Mutations in a Minibinder Against a Paraburkholderia DUF1488 Family Protein

The target is a DUF1488 family protein from Paraburkholderia, and the binder is a 75-residue minibinder. All the structures here are computed, and the effect of each mutation is inferred from how a structure prediction model rates the interface; nothing is measured.

Target sequence: MQSEIESDVAITADRQAVNFTVKVRGRPVYCSVTRQALEEWFWLPKQASDEKLLKAFFDGVNRISAVATRKSLRTGTGESRLVLEKRDFEIGI

Starting design: SRAELEAEANRLLVRALRLLHEVEQGRGDVDELRRVFREFARVARASGSASLEKIVKSLKKELEEAGIEVDEANQ

Backbone model:
Amino acid sequence: MQSEIESDVAITADRQAVNFTVKVRGRPVYCSVTRQALEEWFWLPKQASDEKLLKAFFDGVNRISAVATRKSLRTGTGESRLVLEKRDFEIGI
Amino acid sequence: SRAELEAEANRLLVRALRLLHEVEQGRGDVDELRRVFREFARVARASGSASLEKIVKSLKKELEEAGIEVDEANQ
């Protein structure tokens, strides 16, 4: 199964997450990944600038996309944004 | 307006970092990345935002560390 990050990547207004969209089975799934997850799993320094936040996101984009796709398939898509938290990246999940 | 310039700069920043990731993976368009960086720098400076100008310098350093020569001051 192949997923792509769409071009709508953006930092949330409160700067605590990065919003993105993956395409799962041809349909858009609206997601976010928390800053805390990026700090834990993608080496983002605390209080990092917007550039470093986006860099960490793109450095990890293949893993983030795969985790989003897997969570989407496991839990289904609802009306709310699918949120990837640090626990979603734990090994063996 | 200033808000519009900042929004455009942020969109260009996202595009530049996506392109850098693709280049680091061996499939990116380095010439497009250089063009996007130049446009980002121009828009960031036009906005008057000190924080965006700091980002221009940080991004330039990252591109150079990745082996990508860039020109921010082609006026």

The starting design lays its helices 1 and 3 against a target helix that runs through Asp50, Glu51, Leu54, Lys55 and Phe58. From helix 1, binder Leu13, Val14 and Leu17 pack on target Leu54, and Val14 also reaches Val9 and Phe58. Further along, Arg18 and His21 hydrogen-bond to the backbone of target Ile5 and Phe58, while Glu24 forms a salt bridge with Lys55 but lies near the like-charged Asp59. From helix 3, Ile55 and Ser58 meet target Glu51, and Glu62 packs on Lys55 with Glu51 close by. The surface is thus a greasy strip bordered by charges of both signs.

Each mutant below is compared with the parent, the running design. A mutant predicted to be better becomes the new parent; otherwise the parent stays.

1. What happens when L13E puts a charge on helix 1, where Leu13 packs on target Glu51 and Leu54? Prediction: the mutation is predicted to impair binding, and the parent stays. The model no longer places the binder with confidence, so no new contacts can be read. A likely reason is that glutamate gives up a greasy contact and brings negative charge towards Glu51.

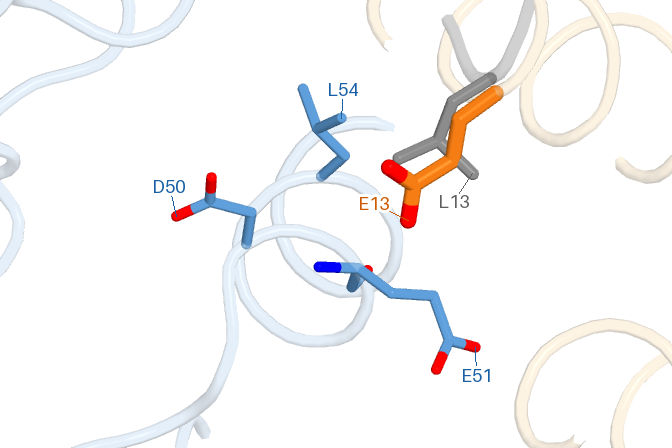
Close-up of L13E laid onto the earlier pose, with the old side chain gray, the new one orange and target Asp50, Glu51 and Leu54 blue. Here and below, any dashes link polar atoms that lie close in one sampled model; the discussion ignores those that don't recur across predictions.

2. Can S51E matter, when Ser51, on helix 3, has no steady contact with the target? Prediction: the mutant is predicted to stabilize the complex and becomes the parent, carrying Glu51 forward. The new binder glutamate has no steady target contact either, so the contacts do not explain the gain.

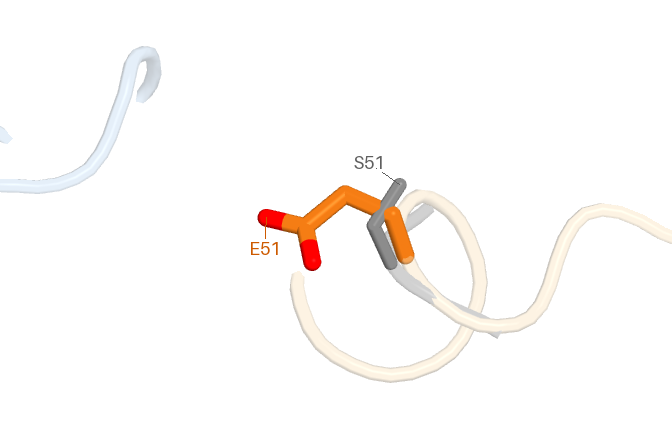
Close-up of S51E, with no target residue close enough to be drawn.

3. Leu13 still packs on target Glu51 and Leu54. Does L13F, greasy but larger and aromatic, suit the same place? Prediction: this mutation is predicted to destabilize the complex strongly, and the parent is kept. The modelled interface loses its definition. Since phenylalanine is also greasy, its size and shape are the likelier problem.

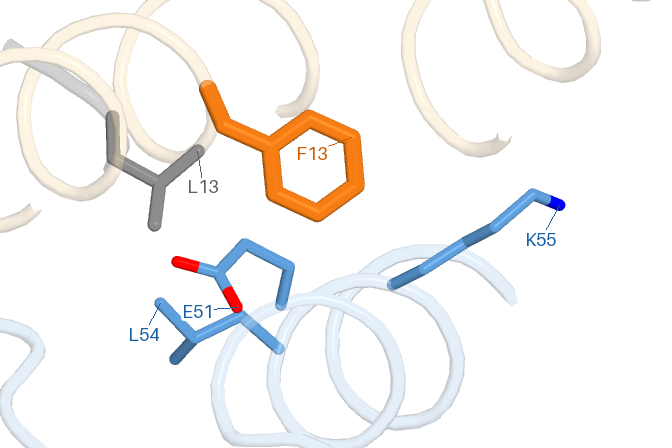
Close-up of L13F with target Glu51, Leu54 and Lys55.

4. What does the double mutant H21I/L59H do? His21 packs on target Phe58 and Val61 and hydrogen-bonds to the backbone of Phe58; Leu59, on helix 3, only grazes Glu51. Prediction: binding is predicted to be impaired, and neither mutation is kept. The binder adopts a different pose, with Ile21 on target Thr69 and Arg70, and His59 on Gly92 and Ile93 with a hydrogen bond to the backbone of Ile93. Isoleucine's side chain cannot hydrogen-bond as histidine's does, which may contribute, but the two mutations are not separated.

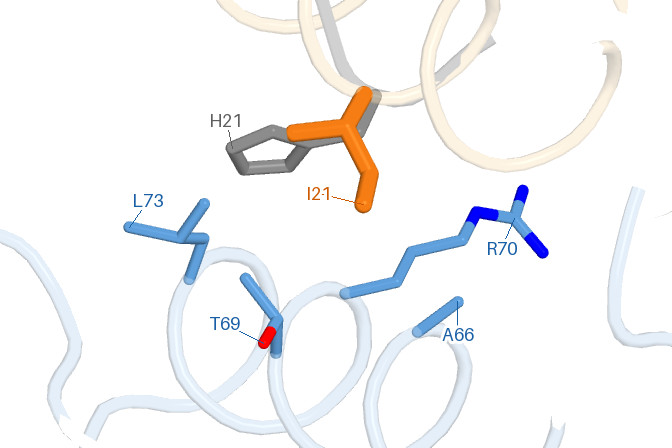
Close-up of H21I, the old binder laid onto the new pose, with target Ala66, Thr69, Arg70 and Leu73.

5. Val14 sits among target Val9, Leu54 and Phe58. How does V14S, a small polar replacement, fare? Prediction: the mutant is predicted to bind far less well, so Val14 remains. No dependable arrangement of the two proteins emerges. Serine probably offers too little greasy surface to these three residues.

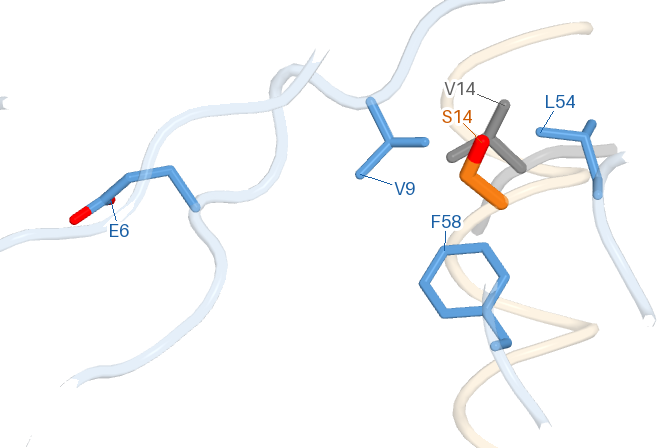
Close-up of V14S with target Glu6, Val9, Leu54 and Phe58.

6. Glu24 has a salt bridge with target Lys55 but sits near the like charge of Asp59. Is E24A, which removes the charge altogether, a relief or a loss? Prediction: E24A is predicted to destabilize the complex by a wide margin, and the parent keeps Glu24. The model cannot settle on a pose. The likely cost is the partner for Lys55, since alanine can neither pair with a charge nor hydrogen-bond through its side chain.

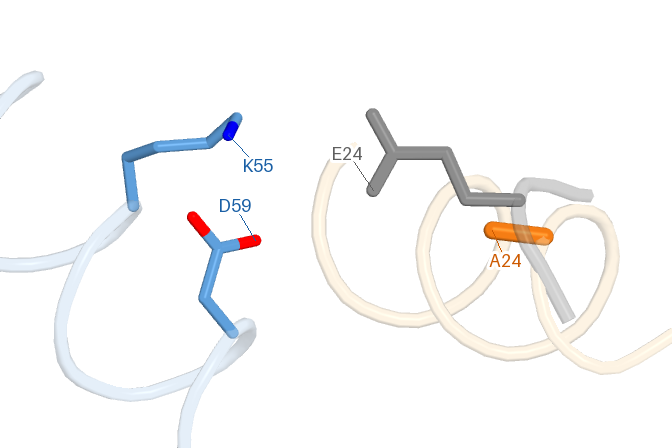
Close-up of E24A with target Lys55 and Asp59.

7. Leu17 packs on target Glu51, Leu54 and Phe58 in the middle of the helix 1 contact. Does L17V, slightly smaller but still greasy, change much? Prediction: the mutation is predicted to improve binding, and Val17 joins Glu51 in the new parent. Val17 packs on Leu54, Lys55 and Phe58, while Leu20 loses its contact with Lys55 and His21 its contact with Val61. Valine keeps the greasy character, but the contacts alone do not show why it does better.

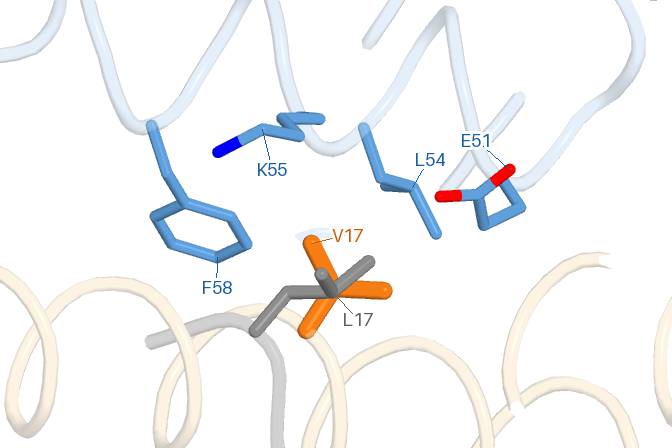
Close-up of L17V with target Glu51, Leu54, Lys55 and Phe58.

8. What follows when E24Q/E62M neutralizes two binder glutamates at once? Glu24 has its salt bridge with target Lys55 and lies near Asp59; Glu62 has one with Lys52 and lies near Glu51. Prediction: the double mutant is predicted to stabilize the complex greatly, and both mutations pass to the new parent. Gln24 hydrogen-bonds to Lys55, Met62 packs on Glu51, Lys52 and Lys55, and Leu20 regains Lys55. Removing like charges near Asp59 and Glu51 may help, though the share of each mutation is unknown.

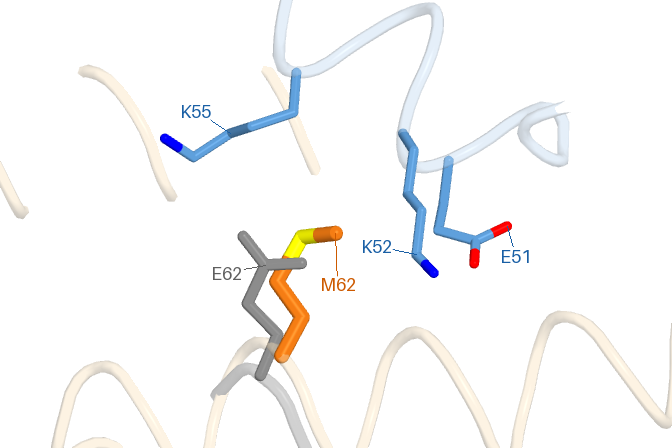
Close-up of E62M with target Glu51, Lys52 and Lys55.

9. Val17 now packs on target Leu54, Lys55 and Phe58. Would V17Q, longer and polar, be tolerated there? Prediction: V17Q is predicted to impair binding severely, and Val17 stays. The pose becomes uncertain. A polar amide is probably a poor match for Leu54 and Phe58.

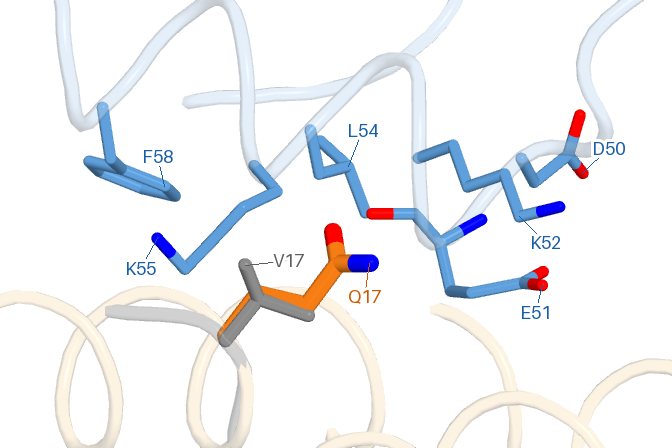
Close-up of V17Q laid onto the earlier pose, with target Asp50, Glu51, Lys52, Leu54, Lys55 and Phe58.

10. Ser58, on helix 3, hydrogen-bonds to target Glu51. What does S58Y do, keeping a hydroxyl but adding an aromatic ring? Prediction: a large loss of binding is predicted, and the parent is unchanged. The modelled complex is too uncertain to yield contacts. The ring's bulk is the likely obstacle.

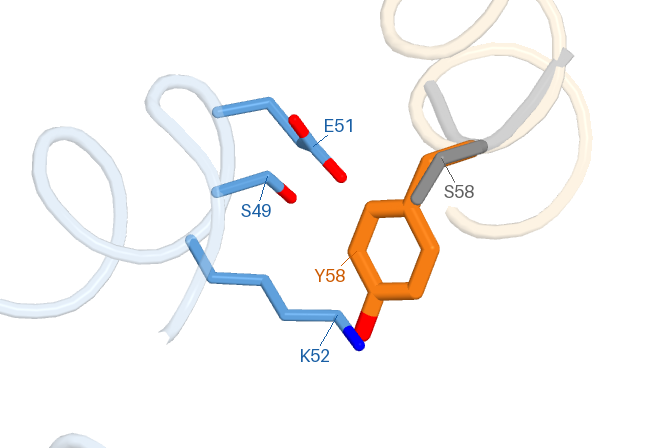
Close-up of S58Y laid onto the earlier pose, with target Ser49, Glu51 and Lys52.

11. Met62 packs on target Glu51, Lys52 and Lys55. Does M62D, which returns a negative charge to this position, do as well? Prediction: the mutation is predicted to destabilize the complex, and Met62 is retained. Asp62 lies near the like-charged Glu51; Leu59 gains a contact with Glu51, but Leu20 and Gln24 lose theirs with Lys55, and Ile55 loses Glu51. Repulsion from Glu51 is a plausible cause.

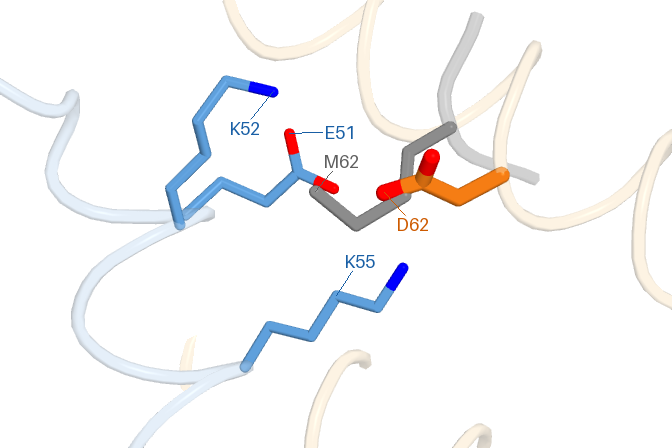
Close-up of M62D with target Glu51, Lys52 and Lys55.

12. Here V14A/L59V trims two greasy side chains. Val14 packs on target Val9, Leu54 and Phe58, whereas Leu59 scarcely meets Glu51. What is the effect? Prediction: the double mutant is predicted to bind much more weakly, and neither mutation is adopted. The pose shifts, Ala14 keeps only Leu54, Val59 still just grazes Glu51, and Leu20 and Gln24 lose Lys55. Alanine's small size may be the main cost, but the pair is not tested apart.

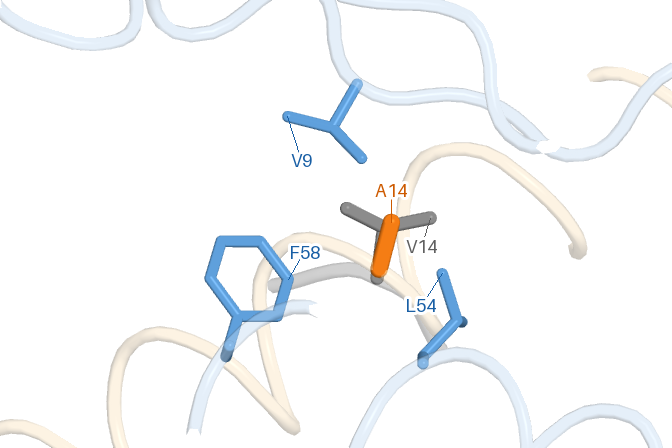
Close-up of V14A with target Val9, Leu54 and Phe58.

13. Ser58 hydrogen-bonds to target Glu51. Can S58N, polar and only a little larger, take over? Prediction: binding is predicted to stay about the same, and the parent keeps Ser58. Asn58 hydrogen-bonds to Ser49 and Glu51 and packs on Glu51, while Ile55 loses its contact with Glu51. The gain and the loss may roughly cancel.

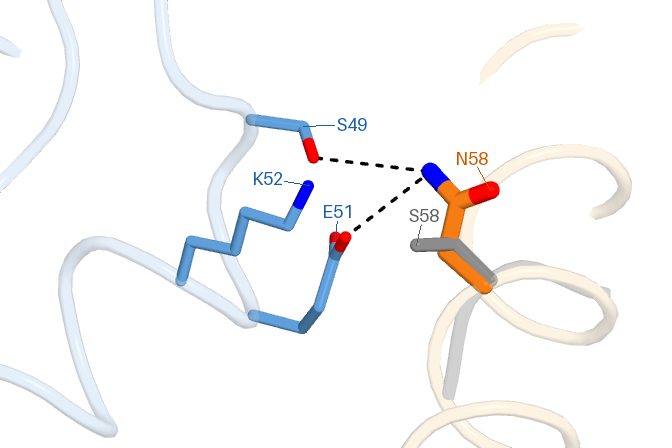
Close-up of S58N with target Ser49, Glu51 and Lys52.

14. If charge is unwelcome at position 62, is a small neutral residue enough? M62A replaces the Met62 that covers target Glu51, Lys52 and Lys55. Prediction: M62A is predicted to destabilize the complex strongly, so Met62 stays. Ala62 hardly reaches Glu51, and Ile55 loses that residue too. The short side chain probably leaves the surface uncovered.

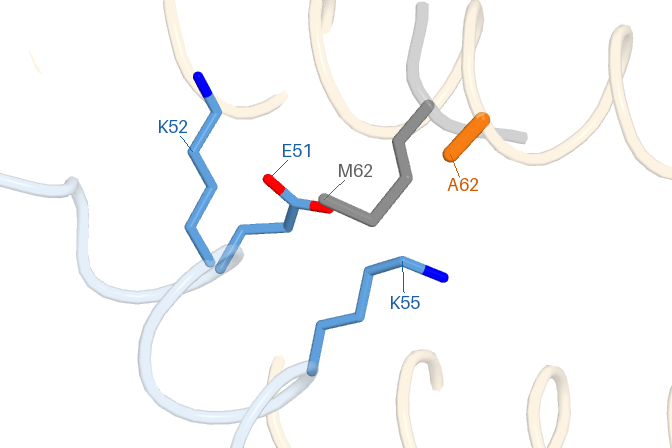
Close-up of M62A with target Glu51, Lys52 and Lys55.

15. His21 packs on target Phe58, hydrogen-bonds to its backbone and also hydrogen-bonds to Asp59. Does H21N, smaller but still polar, serve instead? Prediction: the mutation is predicted to impair binding severely, and His21 is kept. The pose shifts, leaving Asn21 with only a faint contact to Lys23 and Val14 without Phe58. Asparagine is smaller and lacks histidine's aromatic ring, which may be why it fails to hold this place.

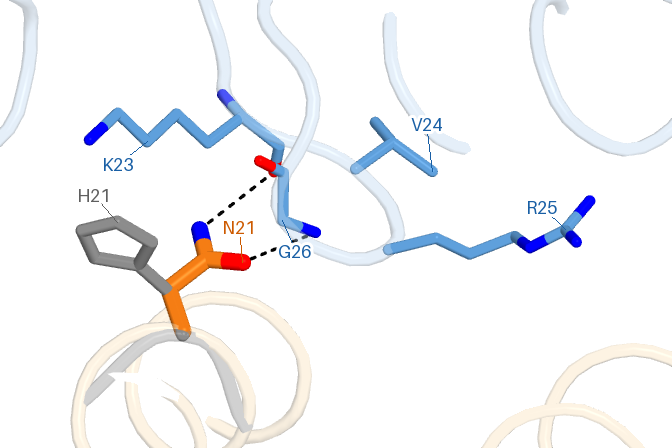
Close-up of H21N, the old binder laid onto the new pose, with target Lys23, Val24, Arg25 and Gly26.

16. Met62 lies over target Glu51, Lys52 and Lys55. Does M62Y, large and aromatic, cover them too? Prediction: a strong destabilization is predicted, and the parent is unchanged. The model finds no placement it trusts. Tyrosine's bulky, rigid ring probably fits less easily than methionine's flexible chain.

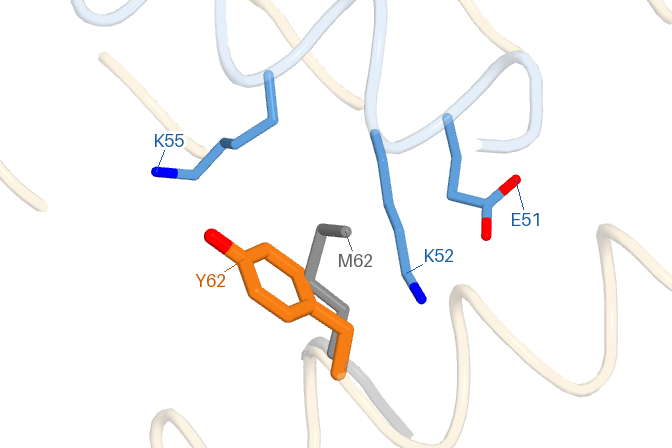
Close-up of M62Y laid onto the earlier pose, with target Glu51, Lys52 and Lys55.

17. How does L13I/R18Y compare, when Leu13 packs on target Asp50, Glu51 and Leu54, and Arg18 on Phe58? Prediction: the double mutant is predicted to impair binding, and neither mutation is kept. Ile13 holds the same three residues, Tyr18 packs on Ile5, Glu6 and Phe58, and Leu59 gains Glu51, but Val14 loses Phe58. That loss may matter, yet the contacts do not settle which mutation is at fault.

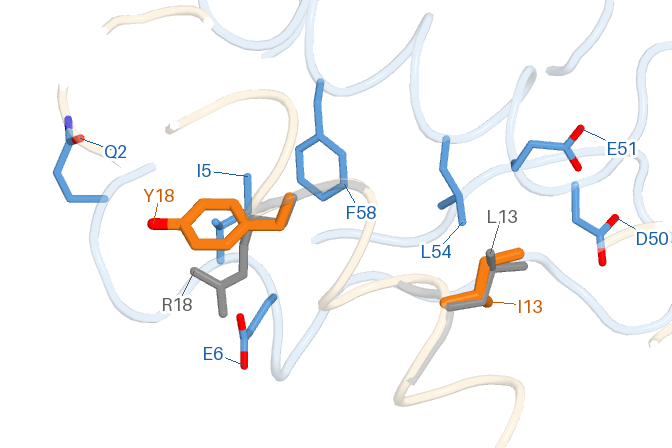
Close-up of L13I/R18Y with target Gln2, Ile5, Glu6, Asp50, Glu51, Leu54 and Phe58.

18. Ile55, on helix 3, packs on target Asp50 and Glu51. Does I55L, of equal size but different shape, matter? Prediction: no real change in binding is predicted, and the parent keeps Ile55. Leu55 packs on Asp50 alone, while Arg18 gains a salt bridge with Glu6. The two residues are similarly greasy, which fits the small effect.

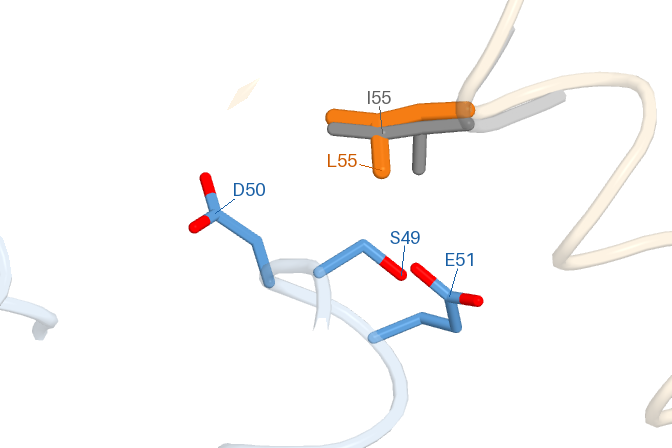
Close-up of I55L with target Ser49, Asp50 and Glu51.

19. L13F returns, now beside Val17, Gln24 and Met62. Leu13 packs on target Asp50, Glu51 and Leu54; does the changed setting make room for phenylalanine? Prediction: the mutant is again predicted to bind far less well, and Leu13 stays. The pose is once more unreliable. Excess size remains the likeliest explanation.

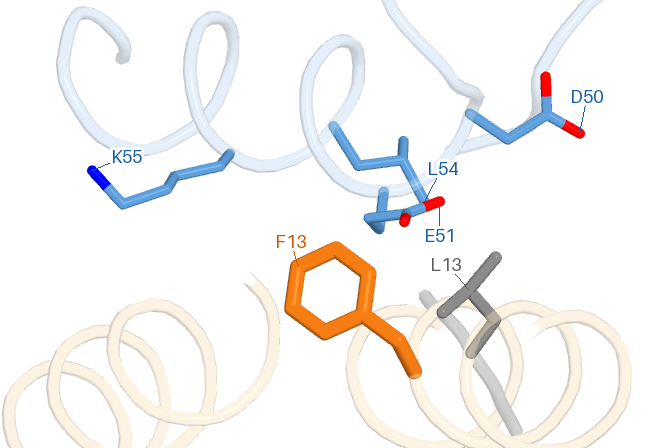
Close-up of L13F with target Asp50, Glu51, Leu54 and Lys55.

The last parent is the best design overall. It carries S51E, L17V, E24Q and E62M, and is predicted to bind far better than the starting design.

Final design: SRAELEAEANRLLVRAVRLLHEVQQGRGDVDELRRVFREFARVARASGSAELEKIVKSLKKMLEEAGIEVDEANQ

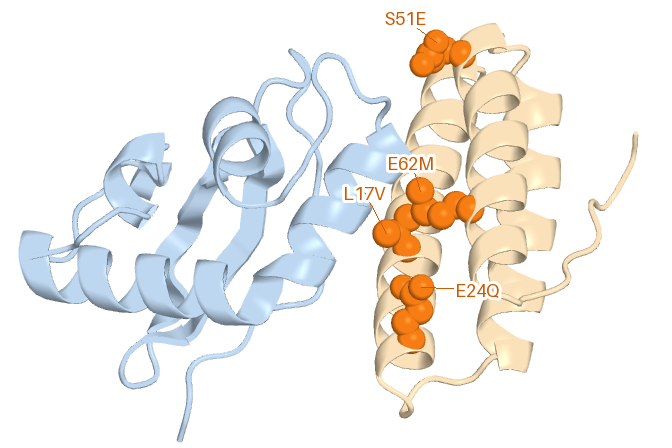
The whole final complex, with the target pale blue, the binder pale orange and the side chains that differ from the start shown as orange spheres.

What does this target want from a binder? The predictions favor a greasy strip on helix 1 facing target Leu54 and Phe58. Position 13 favors leucine: glutamate and phenylalanine both do worse, and isoleucine is tested only alongside R18Y. Position 14 favors valine: serine fails, and so does alanine, though only together with L59V. Position 17 favors valine over leucine and rejects glutamine.

Around that strip, polar groups need to match their neighbors. Position 21 favors histidine, which meets Phe58 and Asp59; asparagine does much worse, and isoleucine does worse alongside L59H. Position 24 appears to need a partner for Lys55. Alanine fails there, while glutamine does well only in company with E62M, so its edge over glutamate is unproven.

On helix 3, position 62 favors methionine, a long, flexible, uncharged side chain over Glu51, Lys52 and Lys55; aspartate, alanine and tyrosine all do worse. Position 58 favors a small polar residue, serine or asparagine, and not tyrosine. Position 55 accepts isoleucine or leucine. Glutamate at position 51 is predicted to help without touching the target, for reasons the contacts do not show.

The main things to avoid are negative charge beside target Glu51, polar residues against Leu54 and Phe58, and bulky rings at positions 13, 58 and 62.